Researcher: The target is a plasmid stabilization protein from Bacteroidota: MARKIIWSNQAQQDRKEILKFWFIKTRSKAYSKILNQQFNYSIKLLQTHPYIGKSTNIEEIKIKIVRDYFLIYKFNEKELIIISLWDSRQDPIQLKELIS

The starting design is a 94-residue minibinder: MSRRRRSRRRLLRLLSRLSKEDIEELIDLIDFTRVFRRQYRRFIREYPDSGPDGDLRYVENFYRRHRGYFEKLYGGDPDTYEDFFFFFFSILRE

Predicted structure:
């Protein structure tokens, strides 16, 4: 029995912004469609294998890498909750500020 | 405050609770997946007819070469072997 996938409001916004960015940058939907398929593939895998993400010091929060993005999620027996998608390359200063 | 600004602030608050060690490990893992994918492209160029058995052999060999790193990352639990394989199979297409 597969877990129900729940996209948070933040994750829905993150996904839209990421796909829009690549559509504008490449002037084509081709890469955006591939990237979205890779997000969907990872989420489908997490429905049945939610432990493949890296554990964090924050209880219940796990992170799976998809290309250069952090797919931030949590789960239980019934639900897989997508919390956010974060570009590991485009915000290195903000990331460093978080750990300082 | 706009919906977008509020959502980003909540994400940054969540991320600020991550330890320095977690952030560093995630950055290192990104670099490892780039190496993994680059070497996989070289492997399929050299062995284009290897098919699914070749993919399995590639992932097994990569895991063996980096076993200590991934055992440290996932806590060294013997039952994490399956998780490593599913993770690496999930990124072959990337």
């Amino acid at each position: 029995m597969a877990r129900k996938i729940i996209w948070s409001n933040q994750a829905q916004q993150d996904r839209k912004e990421i796909l829009k960015f690549w559509f504008i940058k490449t002037r084509s939907k081709a890469y955006s469609k591939i990237l979205n398929q890779q997000f969907n593939y990872s989420i489908k895998l997490l429905q049945t294998h939610p432990y493949i993400g890296k554990s964090t010091n924050i209880e219940e929060i796990k992170i799976k890498i998809v290309r250069d993005y952090f797919l931030i999620y949590k789960f239980n027996e019934k639900e897989l909750i997508i919390i956010s998608l974060w570009d590991s390359r485009q915000d290195p200063i903000q990331l460093k500020e978080l750990i300082s | 405050m706009s919906r977008r600004r509020r959502s980003r602030r909540r994400l940054l608050r969540l991320l600020s609770r991550l330890s320095k060690e977690d952030i560093e490990e995630l950055i290192d893992l990104i670099d490892f997946t780039r190496v993994f994918r680059r070497q996989y492209r070289r492997f399929i160029r050299e062995y284009p007819d290897s098919g699914p058995d070749g993919d399995l052999r590639y992932v097994e060999n990569f895991y063996r070469r980096h076993r200590g790193y991934f055992e440290k990352l996932y806590g060294g639990d013997p039952d994490t072997y399956e998780d490593f394989f599913f993770f690496f199979f999930s990124i072959l297409r990337e």

Where does it sit?

Modeller: Its first two helices cover target W86, F70, I65 and the K54–I58 loop, while the third and fourth lie near target I52, L45 and K64. Every structure and effect here is predicted, with no binding measurements involved. Substitutions are always in the binder, and the residues they touch belong to the target.

Researcher: L14 in helix 1 rests on target I72, and loop residue R93 grazes Q38. Does L14A with R93V tighten or loosen the modelled complex?

Modeller: It loosens it greatly, leaving no reliable placement for the binder. Lost hydrophobic bulk at 14 may matter, but the substitutions cannot be separated.

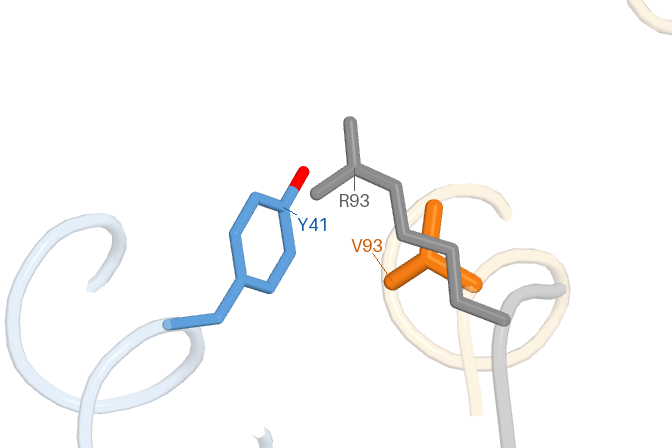
R93V near target Y41, with the old side chain gray, the new one orange and target residues blue. In every panel, a dashed line is a polar contact in that particular model; the description keeps to bonds found in a majority of the models.

Researcher: E25 in helix 2 lies against target K54 and forms a salt bridge with it. My colleague expects E25Q to bind more poorly. Is that so?

Modeller: No, it is predicted to bind more strongly and becomes the running best. Q25 keeps the packing and hydrogen-bonds to K54. An amide may satisfy the lysine at a lower cost in shed water.

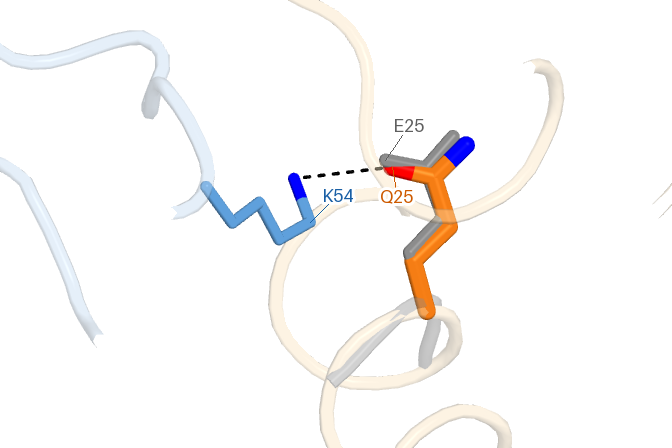
E25Q beside target K54.

Researcher: S16 in helix 1 brushes target L98. Y74 in helix 3 covers I52, G53 and K54, hydrogen-bonding to the I52 backbone. Does the S16L, Y74W variant bind less well?

Modeller: Yes, less well in the model. L16 packs against L98, and W74 keeps the packing without the hydrogen bond. Binder D22 also loses its salt bridge to K54. Either substitution could be responsible.

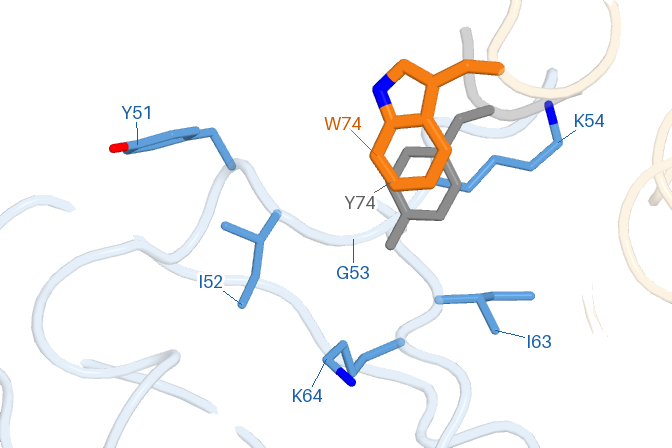
Y74W with target I52, G53 and K54.

Researcher: L73 in helix 3 skims target K54, and S90 in helix 4 hydrogen-bonds to K64. Does L73A with S90D improve binding?

Modeller: No, predicted binding worsens. A73 still skims K54. D90 forms a salt bridge to K64, hydrogen-bonds to S42 and presses against Y41 and L45. Partly burying its charge may cost more than those bonds return.

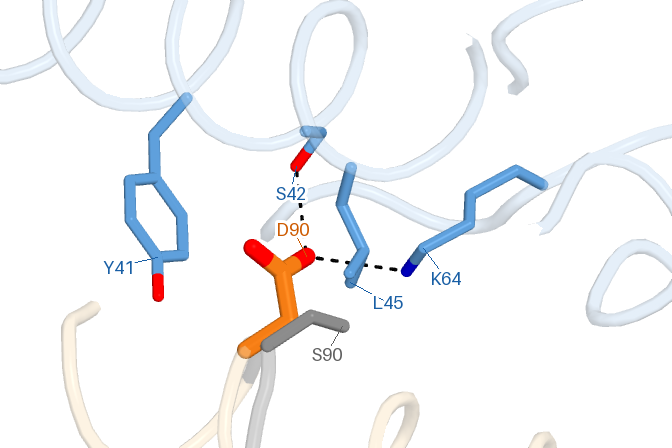
S90D among target Y41, S42, L45 and K64.

Researcher: Loop residue S19 touches target N57, bonding through its backbone. D22 in helix 2 contacts T56, bonds to the N57 backbone and pairs with K54. Does S19T with D22T give better affinity?

Modeller: Yes, better predicted affinity, and both are carried forward. T19 preserves the serine's contacts. T22 packs on T56 and hydrogen-bonds to N57, without the salt bridge. Small neutral side chains seem to suit this loop, though neither earns the credit alone.

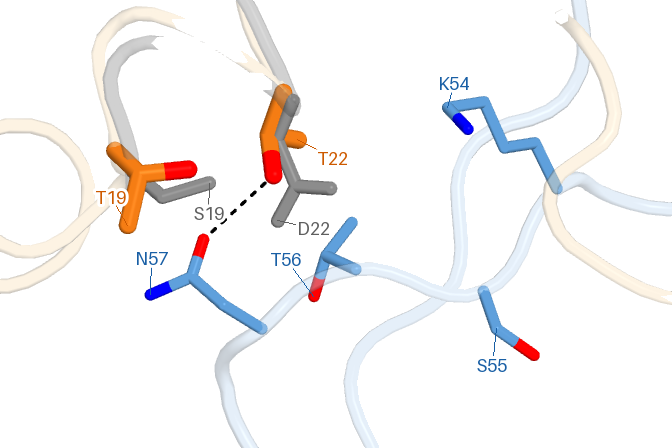
S19T and D22T along target K54, T56 and N57.

Researcher: In helix 4, F86 lies on target L45 and H49, while S90 touches Y41 and bonds to K64. Does F86L with S90D tighten or loosen the complex?

Modeller: The modelled complex loosens. L86 keeps the same partners, and D90 again bonds to S42 and K64 beside L45. Having appeared in another weaker variant, the aspartate is the likelier cause.

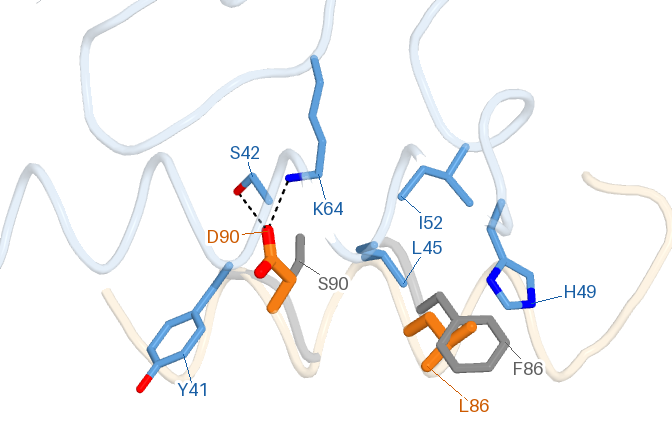
F86L and S90D near target S42, L45, H49 and K64.

Researcher: S16 now has no consistent target contact. My colleague thinks S16L alone binds more poorly than the running best. Do you agree?

Modeller: Yes, it is predicted to bind far more poorly. L16 meets target K96, while binder L11 loses Q10 and S84, and binder R4 moves from Q13 to E17. The extra bulk may shift helix 1.

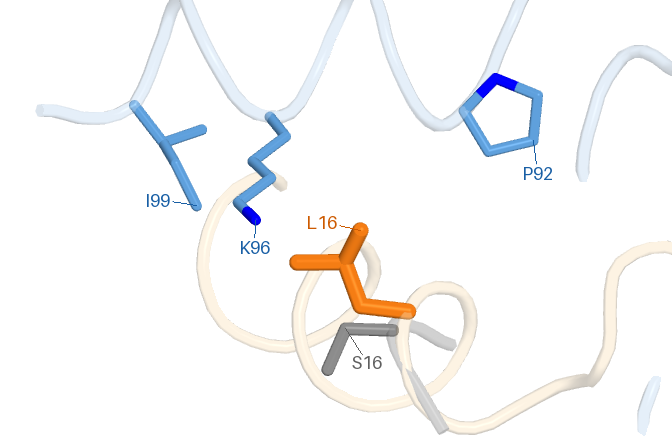
S16L near target P92, K96 and I99.

Researcher: L26 in helix 2 nestles against target K54, I63 and F70. Y74 covers I52–K54 and bonds to the Y51–G53 backbone. Does the L26E, Y74W variant bind less well?

Modeller: Yes, far less well by prediction, with no dependable bound structure. A carboxylate probably suits that largely hydrophobic patch badly, although the tryptophan may contribute.

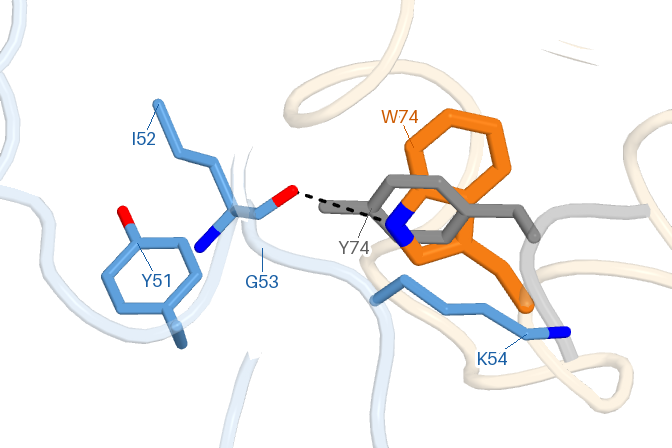
Y74W beside target Y51, I52, G53 and K54.

Researcher: R3 in helix 1 only grazes target N9. Does R3A improve binding when paired with L26Q, at that same K54, I63 and F70 patch?

Modeller: No, predicted binding is much worse, and the binder's position is again uncertain. Both polar replacements suggest that 26 needs a hydrophobic side chain, though neither appears alone.

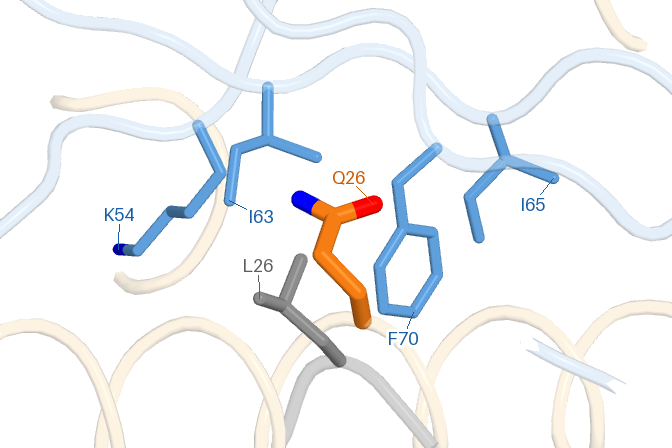
L26Q among target K54, I63, I65 and F70.

Researcher: L14 currently sits against target I58 and I61. Does L14W give better affinity?

Modeller: No, poorer computed affinity. W14 touches I61 and I72, while binder R4, R8 and L11 lose contacts with Q13, Q10 and S84, respectively. The large ring probably displaces the helix.

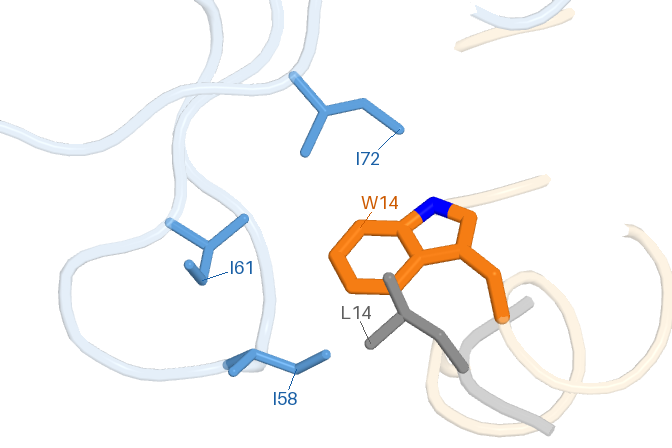
L14W near target I58, I61 and I72, with the old binder laid onto the new pose.

Researcher: In helix 2, I27 just reaches target F70, and I30 contacts I65, D68, F70 and S88. Does I27Y with I30R tighten or loosen the complex?

Modeller: It tightens the modelled complex, giving a new running best. Y27 spreads across F70, S88, P92 and L95. R30 stays on F70 and hydrogen-bonds to S88, including its backbone. Binder L14, I23 and L26 also gain hydrophobic partners, though L14 loses I58. The ring plausibly fills spare room while the arginine anchors the polar edge, but their shares are unknown.

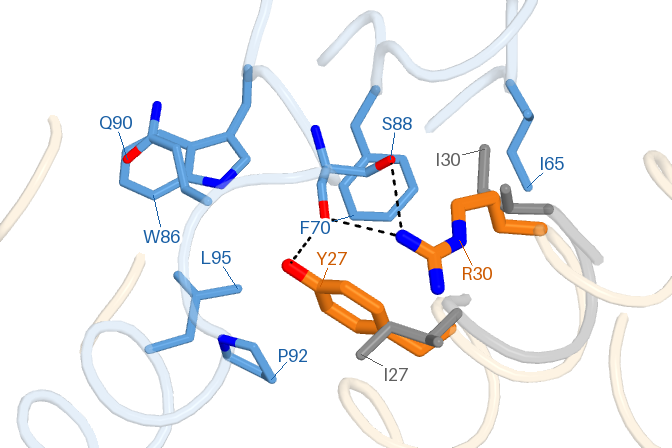
I27Y and I30R with target F70, S88, P92 and L95.

Researcher: My colleague expects F86L alone, on target L45 and H49, to bind more poorly. Is that so?

Modeller: No, predicted binding is comparable, and the running best keeps F86. Leucine reaches both partners, so an aromatic ring seems unnecessary.

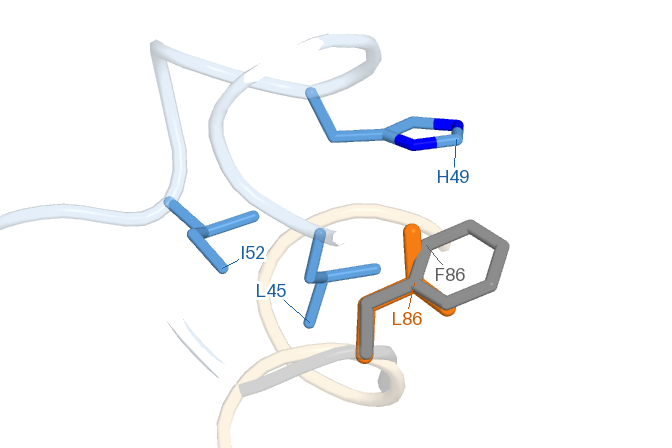
F86L beside target L45, H49 and I52.

Researcher: T33 in helix 2 brushes target I65. Does the T33A variant bind less well?

Modeller: No, about as well in the model, and it is not adopted. A33 makes no lasting contact, suggesting that this position is peripheral.

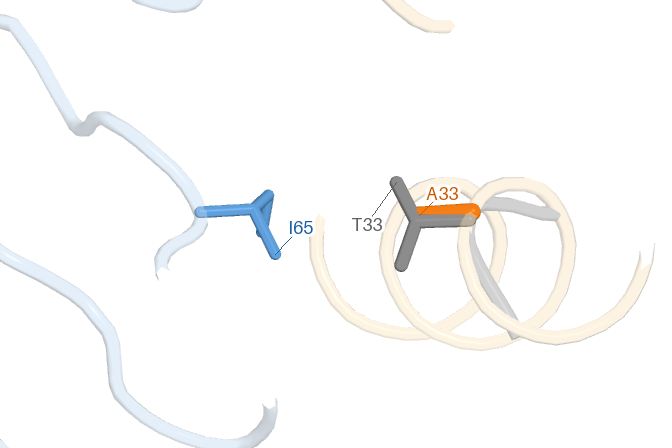
T33A near target I65.

Researcher: Loop residue L18 rests on target T56 and I58. Does L18M improve binding?

Modeller: No, it worsens predicted binding. M18 keeps both and reaches I63, but binder L14 loses I83. The longer, more flexible chain may disturb neighbouring packing.

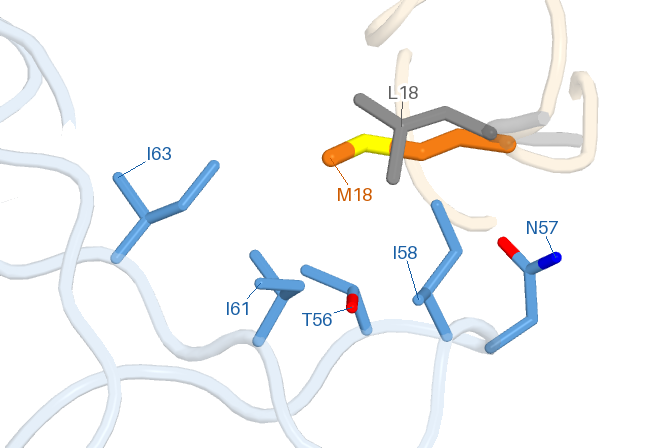
L18M with target T56, I58 and I63.

Researcher: S90 still hydrogen-bonds to target K64. Does S90D alone give better affinity?

Modeller: No, poorer predicted affinity. The K64 salt bridge, S42 hydrogen bond and L45 contact all return. With the aspartate isolated, the likely explanation remains the cost of stripping water from a charge beside a leucine.

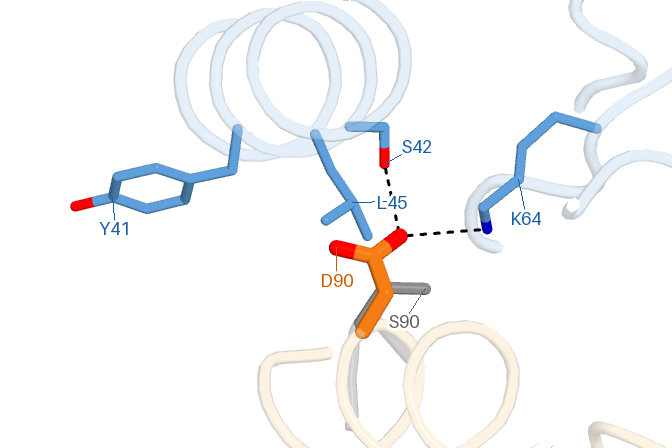
S90D with target S42, L45 and K64.

Researcher: L12 in helix 1 touches target W86 and L98, and K20 in helix 2 lies along I99. Does L12F with K20D tighten or loosen the complex?

Modeller: It loosens in the model. F12 moves to I99, and D20 forms a salt bridge with K96. Binder I23 loses L95 and I99, and Y27 loses L95. The new ion pair apparently cannot offset the lost hydrophobic packing.

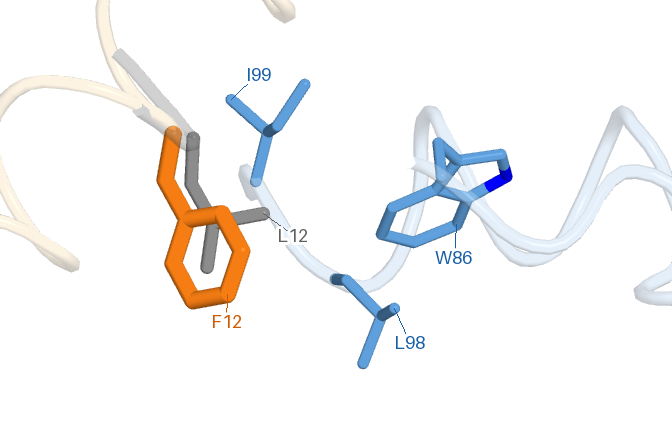
L12F near target W86, L98 and I99.

Researcher: L11 in helix 1 contacts target Q10, S84 and W86, while loop residue D77 skims Y51. My colleague thinks L11A with D77S binds more poorly. Do you agree?

Modeller: Yes, the predictions support your colleague. A11 retains only W86, S77 has no regular partner, and binder L14 loses I61. Shortening L11 is the likelier cause, though it is not isolated.

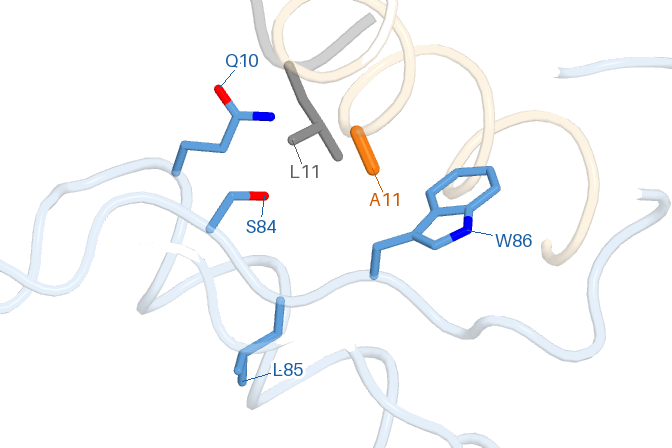
L11A near target Q10, S84 and W86, with the old binder laid onto the new pose.

Researcher: In helix 2, L29 lies on target K54 and I65, and R30 touches F70 and bonds to S88. Does the L29E, R30E variant bind less well?

Modeller: Yes, predicted binding falls sharply, and no trustworthy arrangement emerges. Both carboxylates would face hydrophobic surface, and target D68 might repel E30.

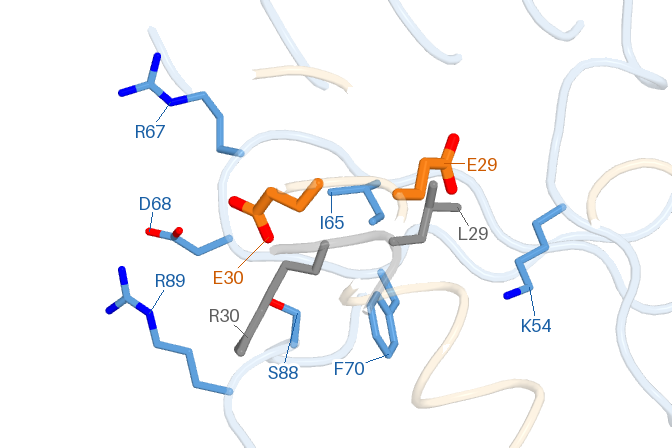
L29E and R30E near target K54, I65, D68, F70 and S88.

Researcher: Back to L18, on target T56 and I58. Does L18A improve binding?

Modeller: No, modelled binding worsens. A18 only grazes N57, I58 and I99, while binder L11 loses Q10 and L14 loses I83. Since methionine also fares worse, leucine's particular shape seems to matter.

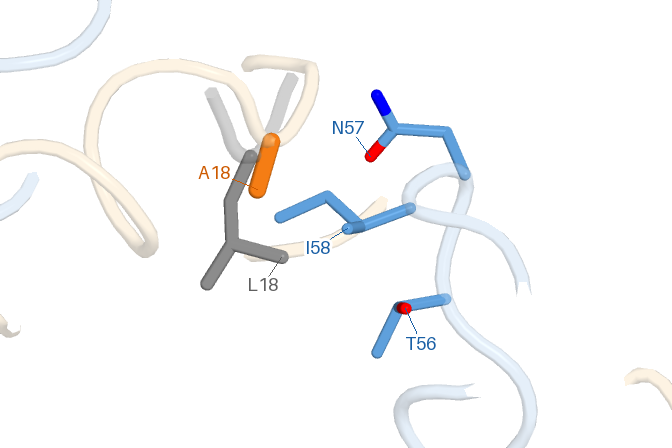
L18A beside target T56, N57 and I58.

Researcher: Which design comes out best overall?

Modeller: The one carrying S19T, D22T, E25Q, I27Y and I30R. It is predicted to bind far better than the start, with a confidently modelled interface: MSRRRRSRRRLLRLLSRLTKETIEQLYDLRDFTRVFRRQYRRFIREYPDSGPDGDLRYVENFYRRHRGYFEKLYGGDPDTYEDFFFFFFSILRE

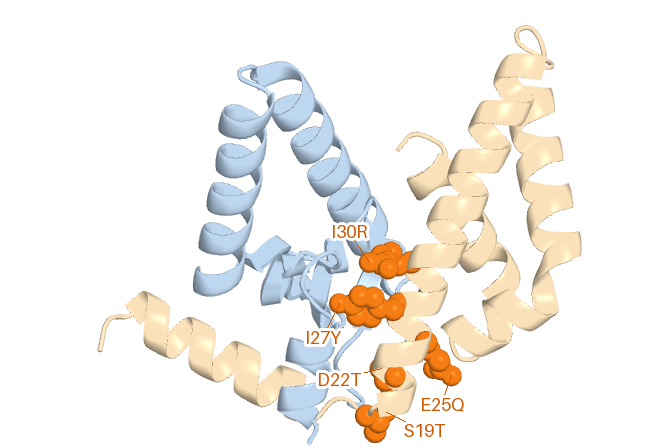
The whole final complex, with the target pale blue, the binder pale orange and side chains that differ from the start as orange spheres.

Researcher: What does this target want from a binder?

Modeller: The predictions favor leucines at binder 11, 12, 14 and 18, covering target W86, L98, I61 and I58, and at 26 and 29, over I63, I65 and F70. They favor Y27 reaching P92 and L95, together with R30 bonding to S88. Along the target's K54–N57 loop, they prefer neutral hydrogen bonders: T19, T22, Q25 and Y74. Binder 86 accepts phenylalanine or leucine, 33 tolerates alanine, and 16 and 90 do best as serine. Much of this rests on paired substitutions.

The predictions disfavor extra bulk at 14 or 16, resizing L18, and polar groups on the hydrophobic patch. They also disfavor aspartate at 90, even though it gains a salt bridge to target K64.